# Fitting an antibody to an acyl carrier protein

The target is an acyl carrier protein from Flavobacteriaceae: METEERYQKLKEIIKIYLPEDVSILEVTNESHFINELNINSANLVDIVLDVEDAFDITLENEDMDQMLTVNDALQIIQNKLDAK

The starting binder is an antibody Fv: VH: EVQLVESGPGLVKPSETLSLTCTVSRFKISDFVWTWIRQPPGKGLEWIGGIYGSGSTYYSSWAKSRVTISVDTSKNQFSLKLSSVTAADTAVYYCARDYSGGGGGPSTRLLWGQGTLVTVSS VL: DIQMTQSPSSLSASVGDRVTITCQSIKSYSDFRVGWYQQKPGKAPKLLIYETDILKSGVPSRFSGSGSGTDFTLTISSLQPEDFATYYCAGKLSSSPPWTFGQGTKVEIK

The predicted pose of the binder on its target:
Amino acid sequence: METEERYQKLKEIIKIYLPEDVSILEVTNESHFINELNINSANLVDIVLDVEDAFDITLENEDMDQMLTVNDALQIIQNKLDAK
Amino acid sequence: EVQLVESGPGLVKPSETLSLTCTVSRFKISDFVWTWIRQPPGKGLEWIGGIYGSGSTYYSSWAKSRVTISVDTSKNQFSLKLSSVTAADTAVYYCARDYSGGGGGPSTRLLWGQGTLVTVSS
Amino acid sequence: DIQMTQSPSSLSASVGDRVTITCQSIKSYSDFRVGWYQQKPGKAPKLLIYETDILKSGVPSRFSGSGSGTDFTLTISSLQPEDFATYYCAGKLSSSPPWTFGQGTKVEIK
């Protein structure tokens, strides 16, 4: 899966859980899910579940603990796809 | 990873009480709405009832007289008790998170457990 | 309780066919929403469509939902081998906790 395709799929998932006052246009690779996008911890779990479904991968608790920014998520997704 | 897991006896005698527990991981149970759904073998899905994380319950019309749903926040679990069971209560029982309640979310979205078969037999 | 009827109860189709499944509520409700679920033997139902027409992440785009008033439809534009399953509509008022399920539609290979 190409980097841009992975990024767009992830943005579509993140968009579902953004607060009304945060625009998807403000999301960058460096965006922090909790601290900058104001995504609460329960919605972060929901993002993880949607990512597993969208990319057909399994995320471990350690992966979730390391998933602080959008770029962290992109790297974790790529690592799991490469391991398939 | 699995976020909802049903547990309890797989065999229950007629006239006794069916008792199941749903263990929830990664979500704080008090923040959301939880529900039970069952499916008799070879048949369709049947909604039983649910519970807000606050403890408020709601039931289908058939369940009101026989069902108690409760939450245990210290164990992050919610439970189902169905009294006076008969063979008609044999089914796969699912616990689920109802996305439409609690913290908001899309109506008509459920996050399902794996399901557990409960057989009512002498 | 809201009552819903799902049709057909079963259908036979070939790979590549367009398949349409319908659920109807007895009355028109302005805040009634439908989700569509796929179930294979021995598995929990899997969400395909929620809020009547929103595709769940990871679900192929050949699945779509539509509807308003009393009529709600799941469409599979080009049936694939993995789509042979039983399908359920699940409905509720967005303002009310009770759920109602359609009776199911079994999609079988012709």

The site is mostly helical, with the target's nonpolar A42, V45 and L49 among its acidic D46, D50 and D53, and I16 and Y17 nearby. Binder residues are marked HC (heavy chain) or LC (light chain), and unmarked residues are the target's. Numbering runs sequentially along each chain. Every structure and binding change here is computed, not measured.

## CDR-H3 and the light-chain framework

The HC Y99R/LC Y50I variant shows better predicted binding. HC Y99 lay against D46 and hydrogen-bonded to it, while the arginine finds no steady partner. LC I50 rests on I16, which the tyrosine only grazed. The pose also shifts, giving HC R26 a salt bridge to E52, so the cause is hard to isolate. This becomes the current lead.

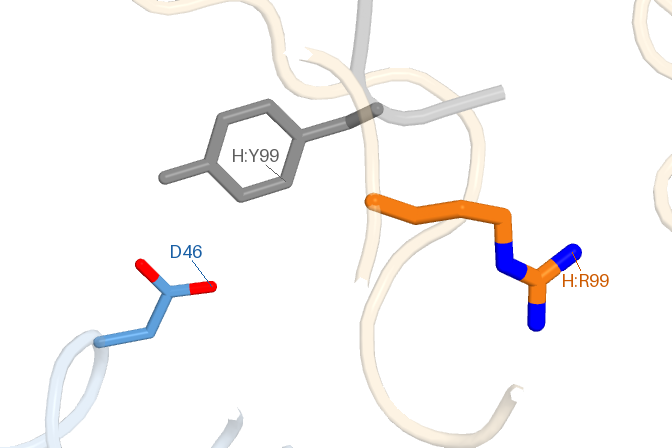
HC Y99R beside D46, with the old side chain gray, the new one orange and the target's residues blue. Each close-up shows one of several predicted models, with close polar atoms joined by dashes; the text follows the consensus of the predictions, so the two can differ.

Following HC R99Y/G101Q and LC I50W, the complex is predicted to be less stable. Of the replaced residues, only LC I50 had a steady contact, with I16. The variant cannot be placed reliably, so contacts don't explain the loss, and the edits are dropped.

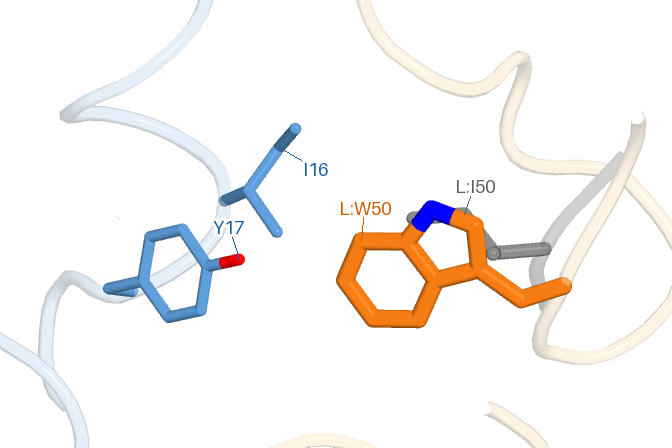
LC I50W near I16 and Y17.

## The CDR-H1 aromatics and CDR-H3

Swapped into the current lead, HC F32W/R109A is expected to impair binding severely. HC F32 covered A42, while HC R109 hydrogen-bonded to Y17 and paired with D50. The new pose is uncertain, but alanine can make neither bond, and tryptophan may be too bulky.

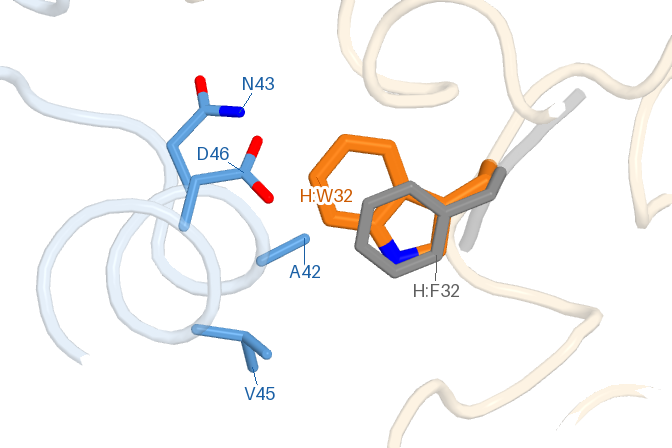
HC F32W among A42, N43, V45 and D46.

The HC F27Y/G104D variant shows poorer predicted binding and no dependable pose. HC F27 sat against V45 and L49, and HC G104 brushed N43. A hydroxyl may suit that greasy patch badly, or the added negative charge may be unwelcome near an acidic surface.

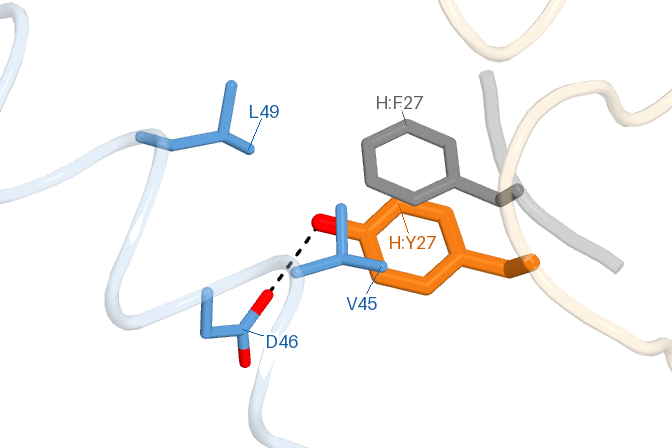
HC F27Y beside V45, D46 and L49.

Following HC G101Q/G103S, the modelled complex is about equally stable. Neither residue at HC 101 holds a contact. The backbone at HC 103 keeps its hydrogen bond to N40 and loses the one to N43, which HC S100 and G104 now engage instead. The exchange seems to even out, and the current lead stays.

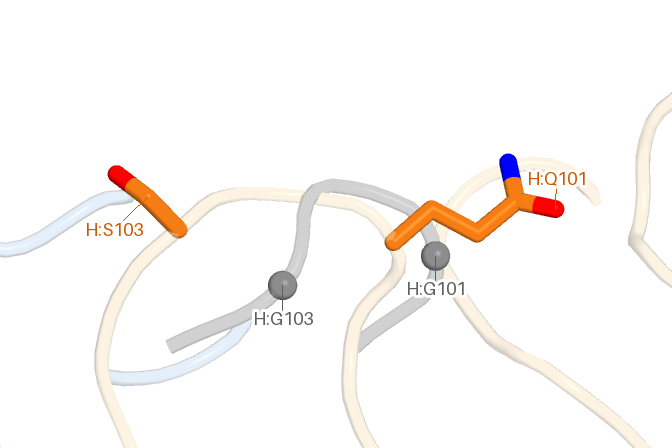
HC G103S and G101Q, with no target residue close enough to draw.

Introduced into the current lead, HC W34Y/R99Y with LC I50W boosts predicted binding. The restored HC Y99 lies against D46 and L49, and LC W50 takes over the contact with I16. In a shifted pose, HC F32 reaches V45 and HC S100 hydrogen-bonds to N43 and D46.

HC 34 has no steady target contact before or after. Yet the other two edits fared worse alongside HC G101Q, so the smaller ring may help indirectly, perhaps by changing how the loops sit. All three edits carry forward in the new current lead.

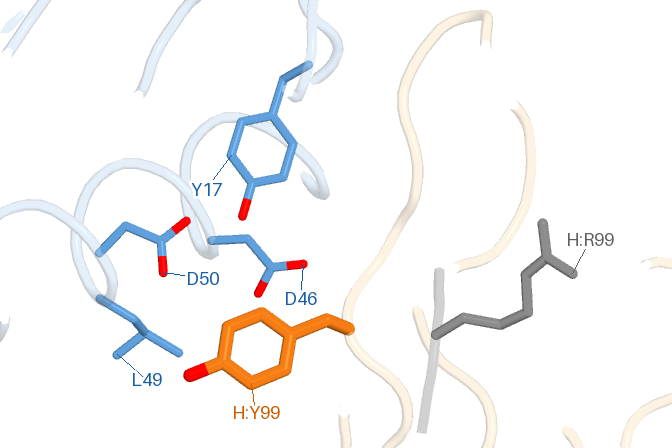
HC R99Y near Y17, D46, L49 and D50, with the old binder laid onto the new pose.

## The surface around A42 and D46

The HC F32Y/LC W50Y variant shows far poorer predicted binding, and its placement is unclear. HC F32 covered A42 and V45, and LC W50 covered I16. Both edits bring a hydroxyl to a nonpolar contact, which could be costly if it is buried without a partner.

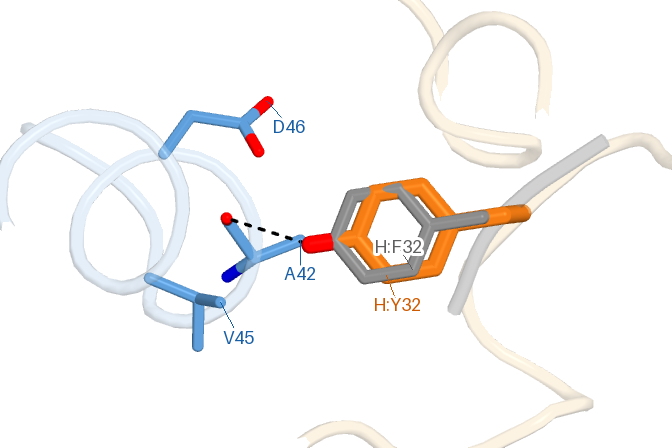
HC F32Y beside A42, V45 and D46.

Following HC F32V/G102L, the complex is predicted to be much less stable, with no trustworthy pose. Valine may be too short to span A42 and V45 as the ring did. HC G102 skimmed I16, Y17 and L18, where leucine could crowd the target or restrict the loop.

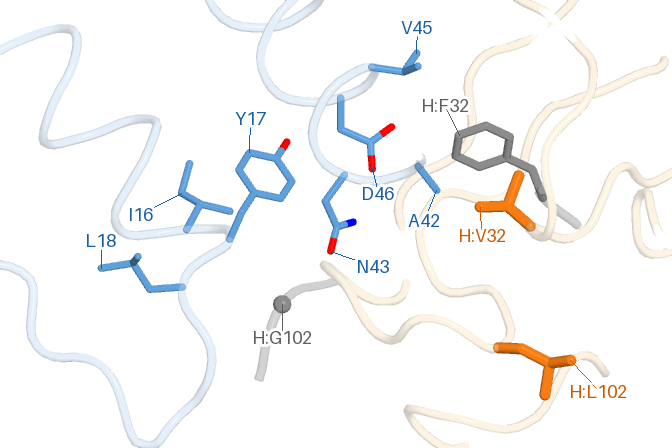
HC F32V and G102L with I16, Y17, L18, A42, N43, V45 and D46.

Swapped into the current lead, HC R97F/LC W50I sharply impairs computed binding. The salt bridge from HC R97 to D46 disappears, and phenylalanine finds no steady contact. LC I50 leaves I16 and only grazes Y17 and D46. As the pose shifts, HC Y99 gains contacts, but HC S100 loses its hydrogen bonds. Isoleucine served in an earlier lead, making the lost salt bridge the likelier cause.

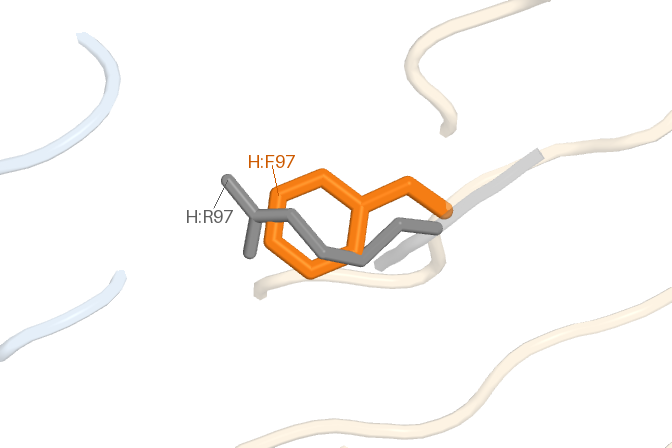
HC R97F, with the old binder laid onto the new pose and no target residue close enough to draw.

The HC F32Y/Y52F/Y99A variant shows much weaker predicted binding and an unresolved pose. Alanine gives up the ring that lay against D46 and L49, while HC Y52 had no steady contact to lose. An earlier lead managed without HC Y99, so suspicion also falls on the hydroxyl added near A42 and V45.

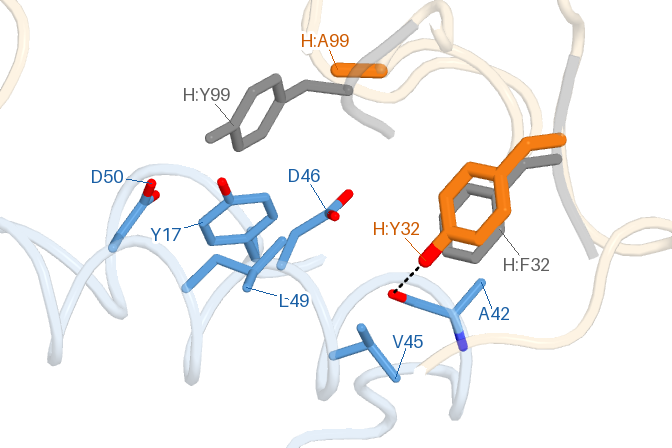
HC F32Y and Y99A with Y17, A42, V45, D46, L49 and D50.

## The polar contacts of CDR-H3

Following HC S100L/R109M, predicted stability falls steeply. HC S100 hydrogen-bonded to N43 and D46, and HC R109 engaged Y17 and D50. The pose is in doubt, but these greasy side chains cannot replace a hydroxyl and a positive charge.

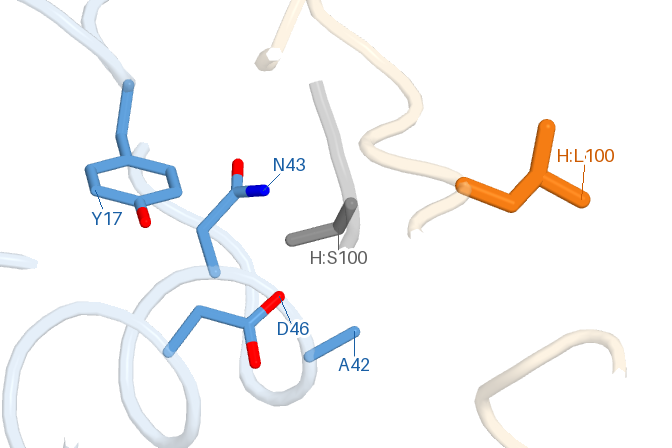
HC S100L near Y17, A42, N43 and D46, with the variant laid onto the earlier design's pose.

Placed in the current lead, HC Y99A/S100V/G101R is expected to impair binding greatly, and no clear pose emerges. The edits remove both the ring and the hydroxyl that met D46. Arginine, replacing a glycine that lightly touched N43, apparently cannot compensate despite the target's acidity.

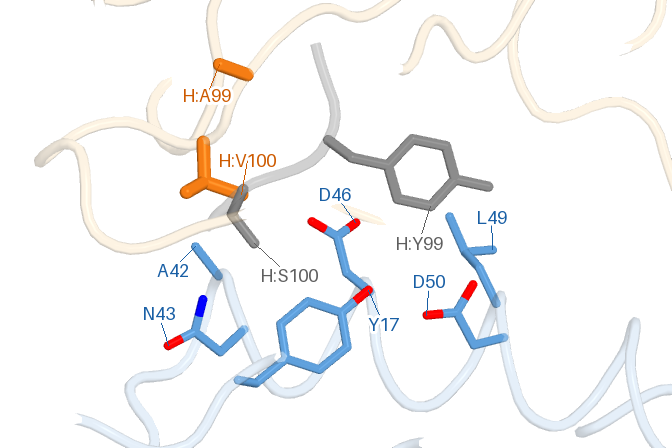
HC S100V and Y99A near Y17, A42, N43, D46, L49 and D50, with the variant laid onto the earlier design's pose.

## Across both heavy-chain loops

The HC R26K/F27Y variant shows far poorer predicted binding, without a reliable pose. HC R26 paired with E52 and hydrogen-bonded to the L59 backbone. Lysine keeps the charge but may struggle to reach both. Tyrosine again adds polarity where HC F27 met V45, so either edit could be responsible.

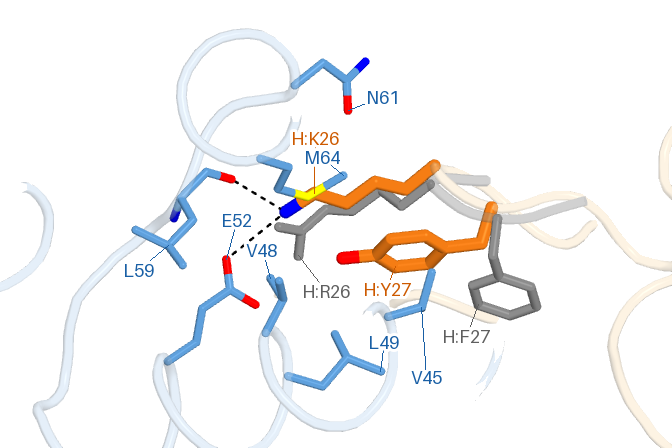
HC R26K and F27Y with V45, V48, L49, E52, L59, N61 and M64.

Following HC D98P/G101Q, the complex is predicted to be much more stable. Contacts explain little: HC 98 has no steady partner either way, and HC Q101 merely brushes I16, Y17 and N43, where glycine brushed N43. Proline may steady the loop, and removing an aspartate may ease repulsion from the acidic target. HC G101Q brought no gain in its earlier combinations, which points to the proline without isolating it. Both edits join the current lead.

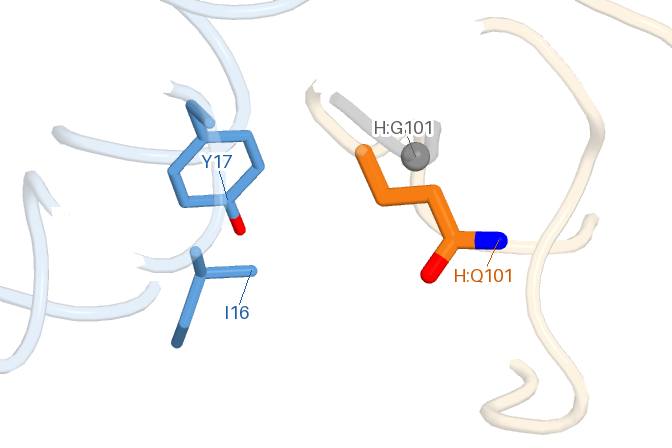
HC G101Q beside I16 and Y17.

Swapped into the current lead, HC F32H/R109F badly impairs predicted binding and leaves the pose uncertain. Histidine is smaller and more polar than the ring that covered A42, V45 and D46. Phenylalanine at HC 109 cannot reproduce arginine's bonds to Y17 and D50.

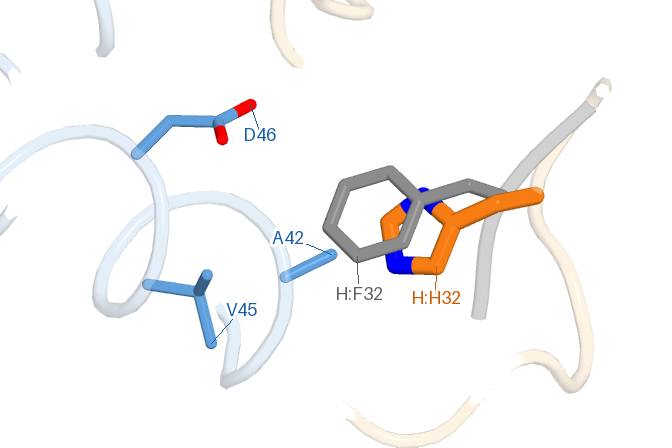
HC F32H near A42, V45 and D46, with the variant laid onto the earlier design's pose.

## What this target wants

The best design carries HC W34Y/D98P/G101Q and LC Y50W, with a confidently modelled interface and far better predicted binding than the start: VH: EVQLVESGPGLVKPSETLSLTCTVSRFKISDFVYTWIRQPPGKGLEWIGGIYGSGSTYYSSWAKSRVTISVDTSKNQFSLKLSSVTAADTAVYYCARPYSQGGGGPSTRLLWGQGTLVTVSS VL: DIQMTQSPSSLSASVGDRVTITCQSIKSYSDFRVGWYQQKPGKAPKLLIWETDILKSGVPSRFSGSGSGTDFTLTISSLQPEDFATYYCAGKLSSSPPWTFGQGTKVEIK

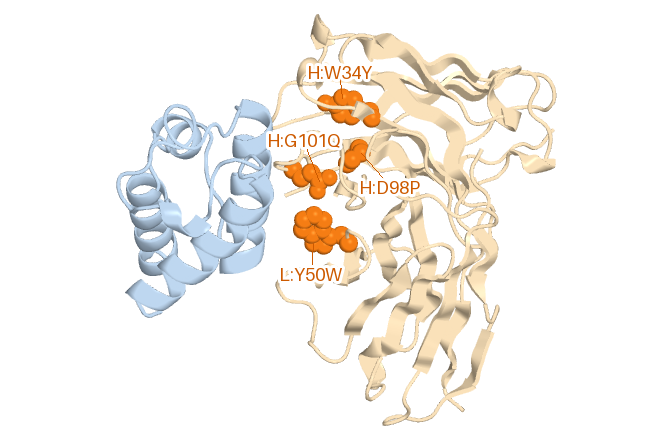
The final complex, with the target pale blue, the binder pale orange and the side chains that differ from the start as orange spheres.

The predictions favor positive charges matched to the target's acids: HC R26 to E52, HC R97 to D46, HC R109 to D50 and LC K56 to D53. Between them, they favor a small hydrogen-bonding side chain at HC 100 for N43 and D46, and glycine at HC 102, whose backbone bonds to that of I16 in the final model.

Aromatic rings supply the packing: HC F27 on V45, HC F32 over A42 and V45, HC Y99 against D46 and L49, and LC W50 on I16. HC Y34 and P98 accompany predicted gains without steady target contacts, so supporting positions deserve attention too.

Because the edits came in groups, individual assignments remain inferences. Still, the predictions argue against replacing the interface arginines, making HC 100 greasy, adding a hydroxyl at HC 27, or changing the size or polarity of HC F32.